# Fitting a minibinder to an SRPBCC domain

This site on an SRPBCC domain-containing protein from Lewinellaceae posed a problem of mixed chemistry. Aromatic and aliphatic side chains on its strands and helices lay among threonines, amides and charged groups. A binder had to cover the nonpolar surface without leaving those polar groups short of partners.

Target sequence: MENTVWEFQHAVTCQASCAQIWSFLTDVTNWERLEGTTVNWIRIYGPFDTGTNGETKMPGKMPQRWVIGPVEEERLMVIEVPLEGAVFYNRTELESLEEGKTRILRTMSLAGPNAAGMTDGMQAFEQNAPLGLAKMAREIEAKVAEERKNS

Starting minibinder, 71 residues: SDDSDDDDLVRLEKIIKIGDFIVFIFVTSNGNPIKVVFDSNGNTTAEDASDDLTERLEERADIFLFLFFFI

Folding the sequences together gives this model.
């Protein structure tokens, strides 16, 4: 990725299969539920596939557009957030460790001609990102447990 | 201008989510902390900063707020 000026990786183990995690991640209503009242709505304008646009509306703010980048079913997705002269990338990769247990690897990065002027704030995200990923993993595990109960 | 160079050099030090609030801690070049709070009504409000600095910090916090959603 040209002009990448910041990159941060973190991972969590999730007690769910790649398929179960993928089903959760590709349903944007799950994103809304994780965010609670900090988000009014999240909308995707097409299938969860490369090139599809979406928007996130936070209270009091204009909607923020994002775009689905590369997608490989049950293995890899990238969400791209266009900024002014820069792009923020959220790459999620799934690796099966054993039956019902998956490693979720997230790589966040910032790139583009204007990215250098934004980097002095990115280090602050490194403390929060693992907590957010762990919260997501816990929520997936809870949903899987509920599905077993109803099967 | 004069001795106000520290208004031009701020960095985001920390992000704290407390319930429905997200608090951004910016630090000036002199090491002085400035809080910008996103509240449940959608207001992004800087505390204890000059008017010009407040506007700049609130705009910058909005960018980080959107990115925070993706982490």
């Amino acid at each position: 990725m040209e002009n990448t000026v910041w990159e941060f990786q973190h991972a969590v183990t999730c007690q769910a299969s790649c398929a179960q995690i993928w089903s959760f991640l590709t349903d944007v209503t799950n994103w809304e539920r994780l965010e609670g009242t900090t988000v009014n709505w999240i909308r995707i304008y097409g299938p969860f596939d490369t090139g599809t646009n979406g928007e996130t509306k936070m209270p009091g703010k204009m909607p923020q557009r994002w775009v689905i980048g590369p997608v490989e079913e049950e293995r890899l997705m990238v969400i791209e957030v266009p900024l002014e002269g820069a792009v923020f990338y959220n790459r999620t990769e799934l690796e099966s460790l054993e039956e019902g247990k998956t490693r979720i690897l997230r790589t966040m990065s910032l790139a583009g001609p204007n990215a250098a002027g934004m980097t002095d704030g990115m280090q602050a995200f490194e403390q929060n990102a693992p907590l957010g990923l762990a919260k997501m993993a816990r929520e997936i595990e809870a949903k899987v447990a509920e599905e077993r109960k109803n099967s | 201008s004069d001795d106000s160079d520290d208004d031009d050099l701020v960095r985001l030090e920390k992000i704290i989510k407390i319930g429905d609030f997200i608090v951004f801690i910016f630090v000036t070049s002199n090491g002085n902390p400035i809080k910008v709070v996103f509240d449940s009504n959608g207001n992004t409000t800087a505390e204890d900063a000059s008017d010009d600095l407040t506007e700049r910090l609130e705009e910058r916090a909005d960018i980080f707020l959107f990115l925070f959603f993706f982490i």

All structures here were modelled, and every binding outcome was predicted from a modelled interface rather than measured.

The binder met the target with its C-terminal helix and with several strands and loops. Each mutant carried swaps in the binder and was compared with its parent, the best design up to that point, called the baseline.

## The loop at target T37 and the binder helix

D20L replaced a loop aspartate that hydrogen-bonded to target T37. Predicted binding was much weaker, and the mutant could not be placed reliably on the target. Leucine's side chain cannot accept a hydrogen bond, so the swap may have removed a polar anchor.

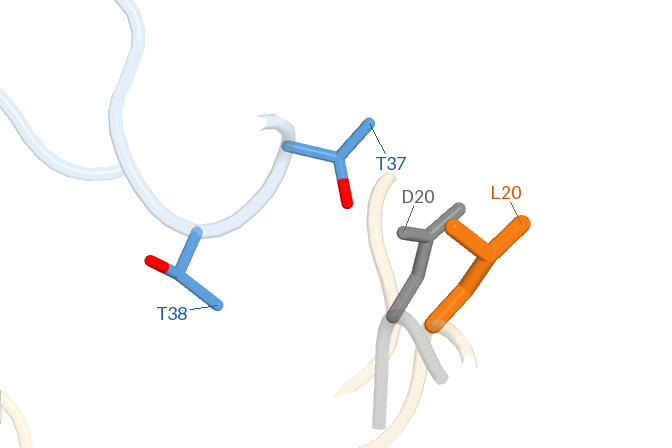
D20L is shown with the old side chain in gray, the new one in orange, and target T37 and T38 in blue. Each close-up shows one of several predicted models, with close polar atoms joined by dashes; the description keeps to bonds found in a majority of the models.

F64Y/F66I changed two helix phenylalanines: F64 lay against target G121, M122 and F125, and F66 against target M58 and Q64. Computed binding went up, and this mutant became the baseline. Y64 stayed on target M122 and F125 and added a hydrogen bond to target D120, while I66 touched target Q64 and L83. Nearby, binder F70 gained target F88 and binder L67 lost target V81. Either the new hydroxyl or the repacking could have helped.

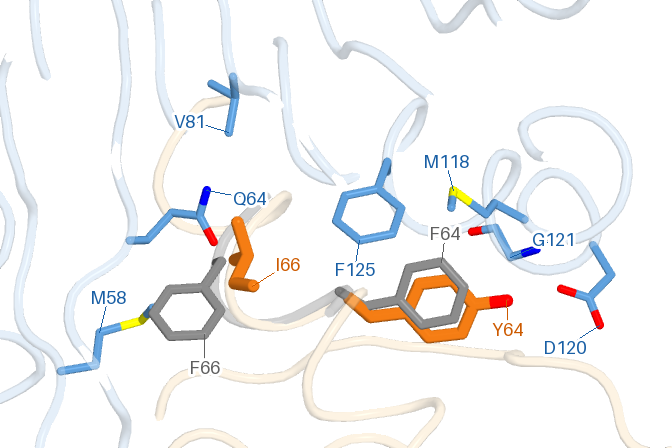
F64Y/F66I appears among target M58, Q64, D120, G121 and F125.

Y64Q/I66S put polar side chains in place of the ring on target M122 and F125 and the isoleucine on target Q64 and L83. The pair was predicted to destabilize the complex severely, and no dependable binding geometry emerged. Lost nonpolar surface was the likely cause, though neither swap could be blamed alone.

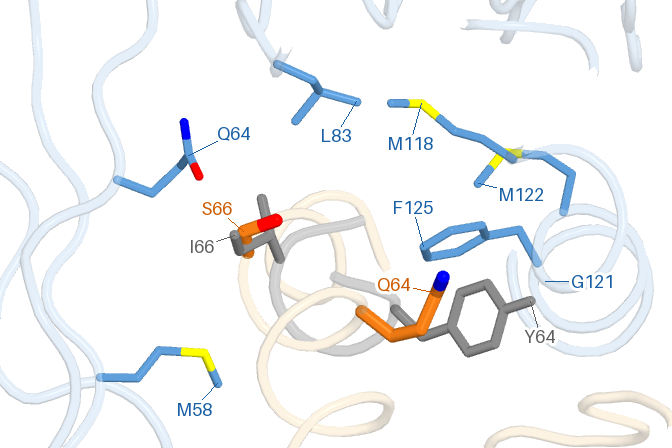
Y64Q/I66S is drawn with target Q64, L83, M122 and F125.

Y64V exchanged only the tyrosine, which contacted target D120, M122 and F125. Computed binding fell sharply, leaving the binder's placement uncertain. Hydrophobicity alone seemed insufficient: valine is short, lacks a hydroxyl and is less suited to a helix.

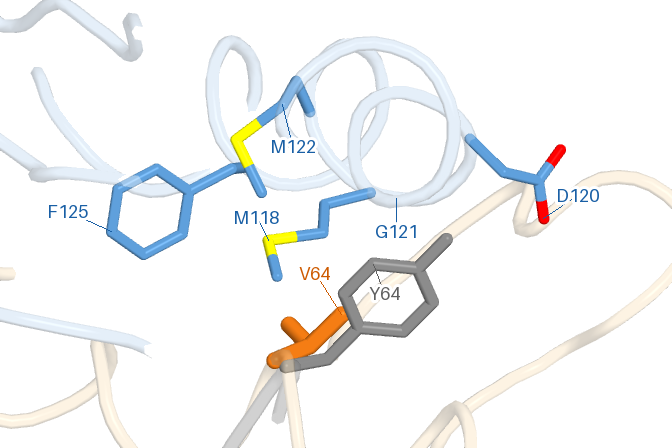
Y64V is seen beside target D120, G121, M122 and F125.

Y64F kept the ring and removed the hydroxyl from the residue bonded to target D120. Predicted binding was weaker, so tyrosine stayed. F64 rested on target G121, M122 and F125 without a hydrogen bond. This isolated a benefit of the hydroxyl and suggested that the ring seated the helix while the polar tip added to its hold.

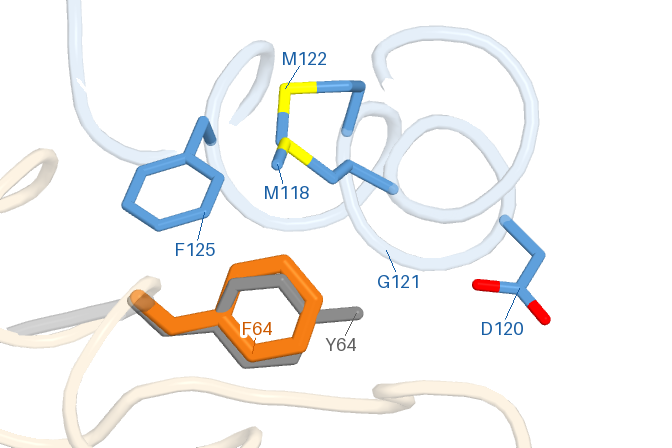
Target M118, D120, M122 and F125 surround Y64F.

I15F/F70H altered a strand residue on target A124 and F125, and a helix residue in the pocket formed by target W66, I79, V81 and F88. It was predicted to diminish binding greatly, and modelling gave no trustworthy complex. Crowding at position 15, added polarity at 70, or both could have been responsible.

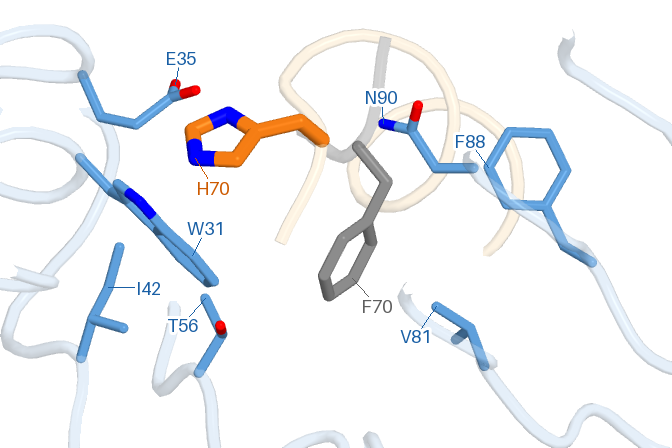
F70H is shown with target W31, T56, V81, F88 and N90.

D20N turned the aspartate bonded to target T37 into a neutral amide of similar shape. Predicted binding was far weaker, with no reliable bound arrangement. Since asparagine can still hydrogen-bond, this result and D20L together pointed to a need for the carboxylate itself, perhaps as a stronger acceptor or a support for the loop.

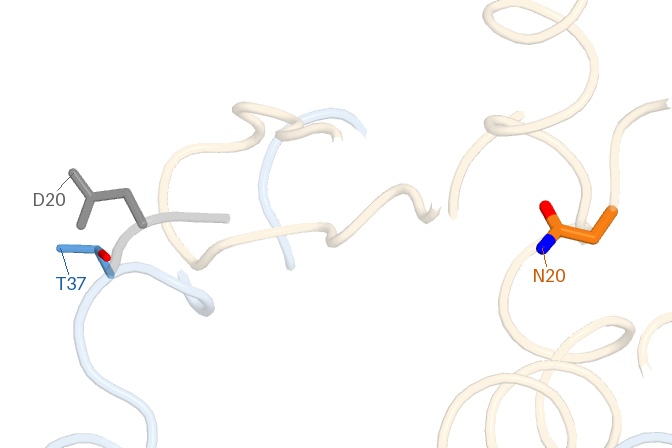
D20N is overlaid on the baseline's pose next to target T37.

## The helix tip and the strand along target G121 to F125

L67I/I71Q changed a leucine on target F88 and F125 and the terminal isoleucine on target F88, M108, F125, N128 and A129. The pair was predicted to boost binding and was carried forward. I67 kept both partners and added target L83. Q71 gave up most of the packing, retaining target A129, but hydrogen-bonded to target N128 and, through its backbone, to target N90. Polar bonds plausibly suited the chain's end, although I67 may have contributed as much.

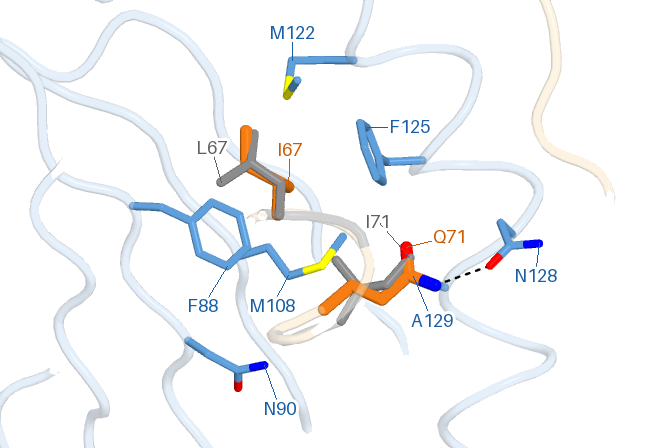
L67I/I71Q appears with target F88, N90, F125, N128 and A129.

L12P replaced a strand leucine that covered target G121, A124 and F125. Computed binding dropped steeply, and the binder found no well-defined position. Proline lacks both leucine's reach and a backbone NH, so it probably disturbed the strand as well as the contact.

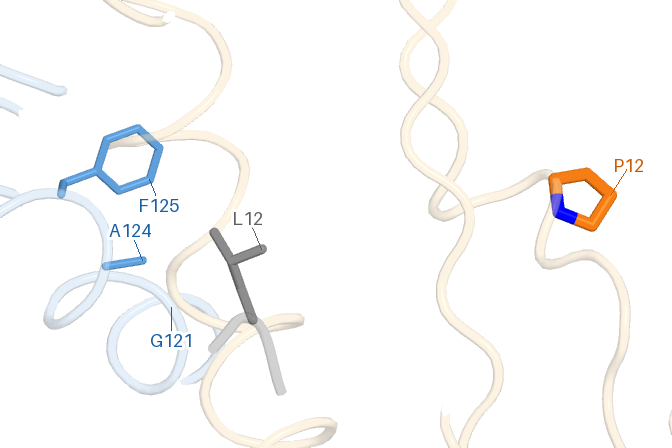
L12P is superimposed on the baseline's pose beside target G121, A124 and F125.

I22L/F70T changed an isoleucine touching target T38 and the ring lying among target W66, I79, V81 and F88. Predicted binding was weaker. L22 made no lasting contact, and T70 lost target W66 and I79 while keeping target V81, F88 and a backbone bond to N90. An underfilled pocket was one likely cost. New contacts from binder K17 to target E35 and T38, and from binder Q71 to target F125, did not compensate.

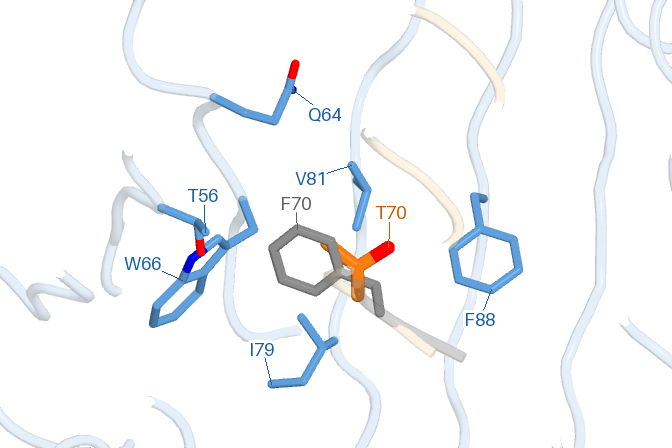
F70T is drawn among target W66, I79, V81 and F88.

L12I/F38I put isoleucine in place of both the leucine on target G121, A124 and F125 and the phenylalanine on target P59 and K61. Computed binding went down. I12 reached only target G121, and I38 no longer held the target. Target K61 also traded its hydrogen bond with binder T44 for one with the backbone of binder G42. Thinner packing at either swapped site could have explained the decline.

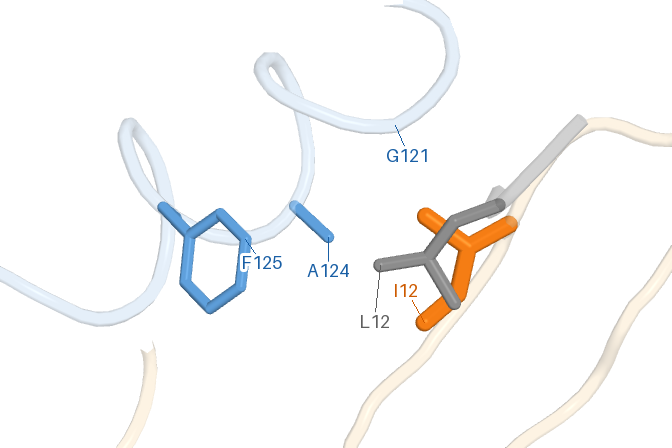
L12I is seen against target G121, A124 and F125.

L65V/F70K shortened a leucine on target M58 and replaced the pocket phenylalanine beside target W66 and V81. The mutant was predicted to destabilize the complex strongly, and its contacts could not be assigned with confidence. Burying a charge among nonpolar residues was the likeliest problem, though valine may also have weakened the helix.

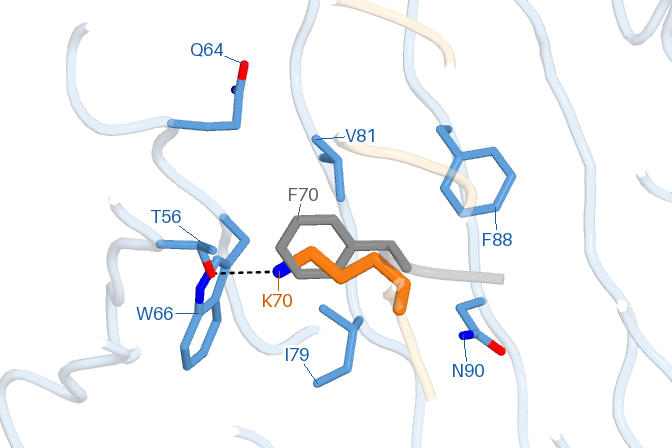
Target T56, W66, I79, V81 and F88 frame F70K.

L12F/F70W enlarged the leucine on target G121, A124 and F125 and the same pocket ring. It was predicted to diminish binding. Both residues kept their partners, with F12 adding a backbone bond to target D120 and W70 reaching target W31. Among other shifts, binder I15, Y64 and I67 lost target A124, G121 and L83, respectively. The extra bulk may have won contacts at its neighbours' expense.

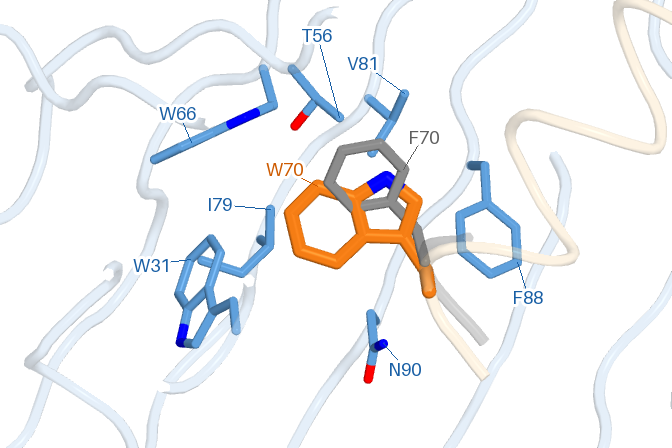
F70W appears with target W31, W66, I79, V81 and F88.

L12V/N41D trimmed that leucine on target G121, A124 and F125 and charged a loop residue that only grazed target P59. Predicted binding was weaker. V12 retained just target G121, D41 remained marginal, and binder T44 lost its bond to target K61. The resemblance to L12I suggested that β-branched side chains spanned this patch poorly, although neither was tested alone.

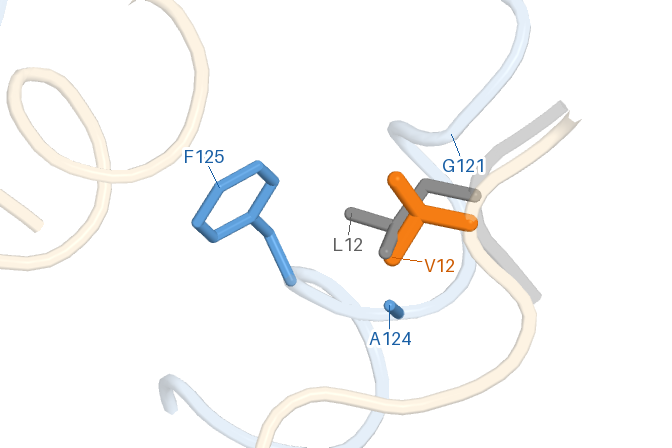
L12V is shown next to target G121, A124 and F125.

## The W66 pocket and the surface around target M58

G19P/F70H replaced a loop glycine with no regular target partner and the phenylalanine on target W66, I79, V81 and F88. The pair was predicted to stabilize the complex and became the baseline. The P19 backbone hydrogen-bonded to target T37. H70 lost target I79 but kept the other pocket contacts and hydrogen-bonded to target T56. Binder I15 and K17 gained target N128 and T38, respectively, while binder L65 left target M58.

Proline may have stiffened the loop, and histidine offered a flat ring with a polar edge. Their shares were not separable. Histidine's acceptance here made I15F the stronger suspect in I15F/F70H, though the baseline had since changed.

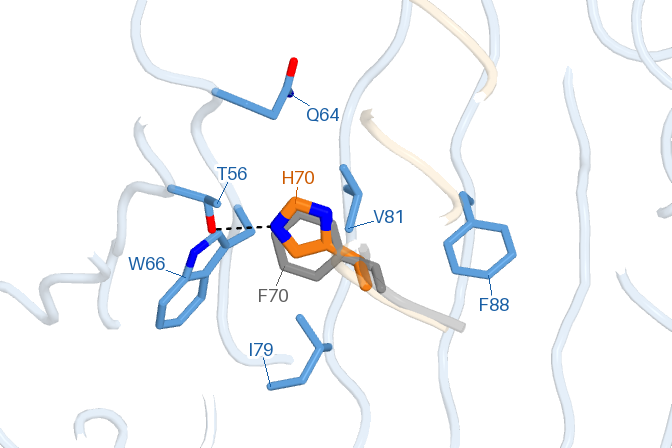
F70H is drawn beside target T56, W66, V81 and F88.

R11M/I66A changed an arginine resting on target D120 and the isoleucine on target Q64 and L83. Computed binding went down. M11 still touched target D120, but A66 no longer reached target L83, and binder H70 lost its packing against target T56 and F88. Looser helix packing or the removal of a positive charge near an aspartate could have accounted for this.

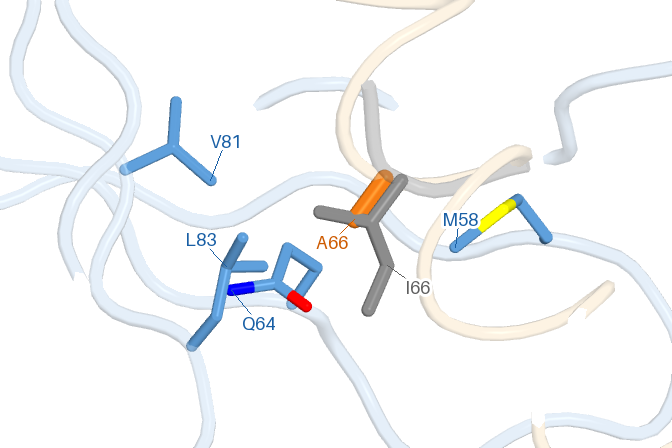
I66A is seen with target M58, Q64, V81 and L83.

L12I/F69N altered the leucine on target G121, A124 and F125 and a helix phenylalanine on target E35, T38 and M58. Predicted binding was much weaker. I12 again held only target G121, while N69 hydrogen-bonded to target T38 and touched target V39 and M58. Binder F38 came away from target P59 and K61. Although binder I15 and K17 gained polar bonds, including a K17 salt bridge to target E35, these apparently could not replace the lost packing.

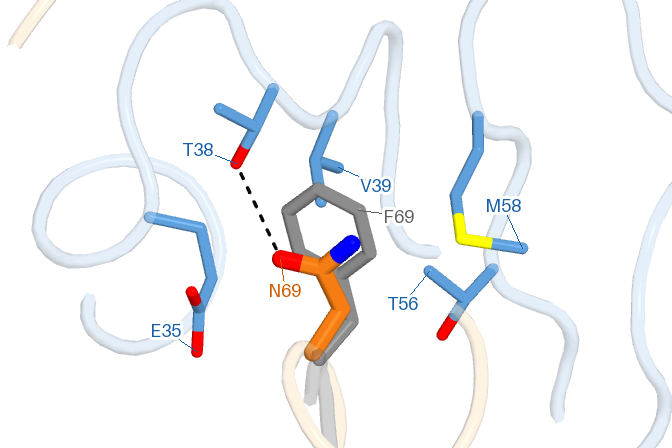
Target E35, T38, V39 and M58 surround F69N.

F69A cut the ring on target E35, T38 and M58 back to a methyl group. Predicted binding was stronger, and the swap was kept. A69 touched only target M58, which binder F38 and L65 now also reached, while binder P19 lost its bond to target T37. Removing the ring probably let these neighbours close around the methionine. Alanine also favors a helix and, unlike asparagine, brings no polar group to satisfy.

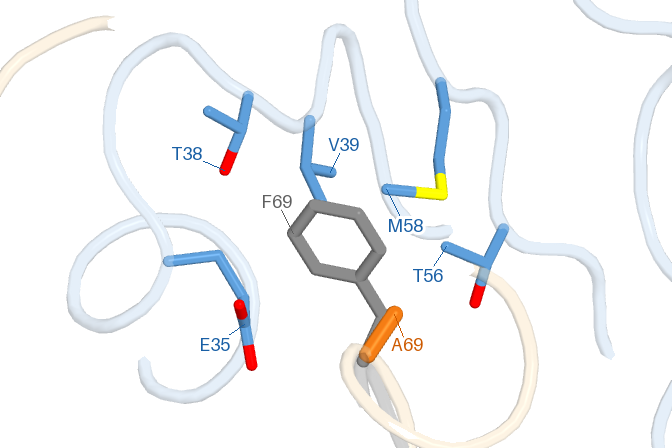
F69A appears beside target E35, T38, T56 and M58.

## The interface as a whole

The best design carried G19P/F64Y/F66I/L67I/F69A/F70H/I71Q. Its predicted binding was far stronger than that of the starting design, and its interface was modelled with confidence.

Final sequence: SDDSDDDDLVRLEKIIKIPDFIVFIFVTSNGNPIKVVFDSNGNTTAEDASDDLTERLEERADIYLIIFAHQ

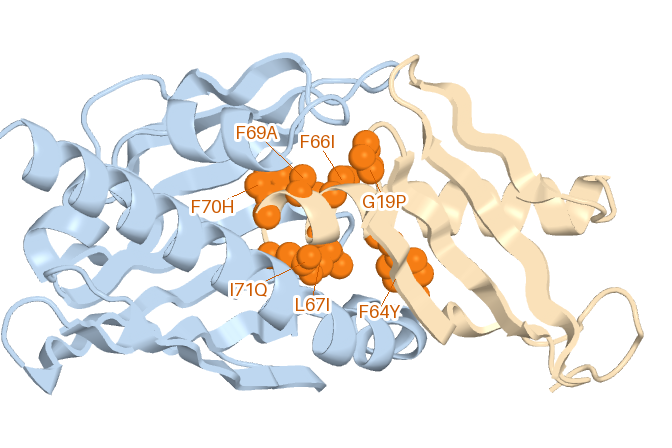
The final complex is shown with the target in pale blue, the binder in pale orange and the side chains that differ from the start as orange spheres.

The predictions favored a binder helix bearing rings that could both pack and hydrogen-bond. Y64 covered target G121, M122 and F125, bonding in the final model to the G121 backbone rather than to D120. H70 lay against target W66, V81 and F88 and bonded to target T56. Aliphatic I66 and I67 shared target L83, a small A69 suited target M58, and the backbones of H70 and Q71 held target N90. Of the retained swaps, only those at 64 and 69 had their benefit isolated.

Outside the helix, the predictions favored leucine at binder position 12 and aspartate at 20, with I15 and F38 left in place. They argued against neutralizing D20, placing proline at 12 or removing the ring at 64. Paired swaps also cautioned, less firmly, against β-branched or bulkier residues at 12, small ones at 66, asparagine at 69, and small, charged or oversized ones at 70. Across these models, new hydrogen bonds tended to help when the central packing survived alongside them.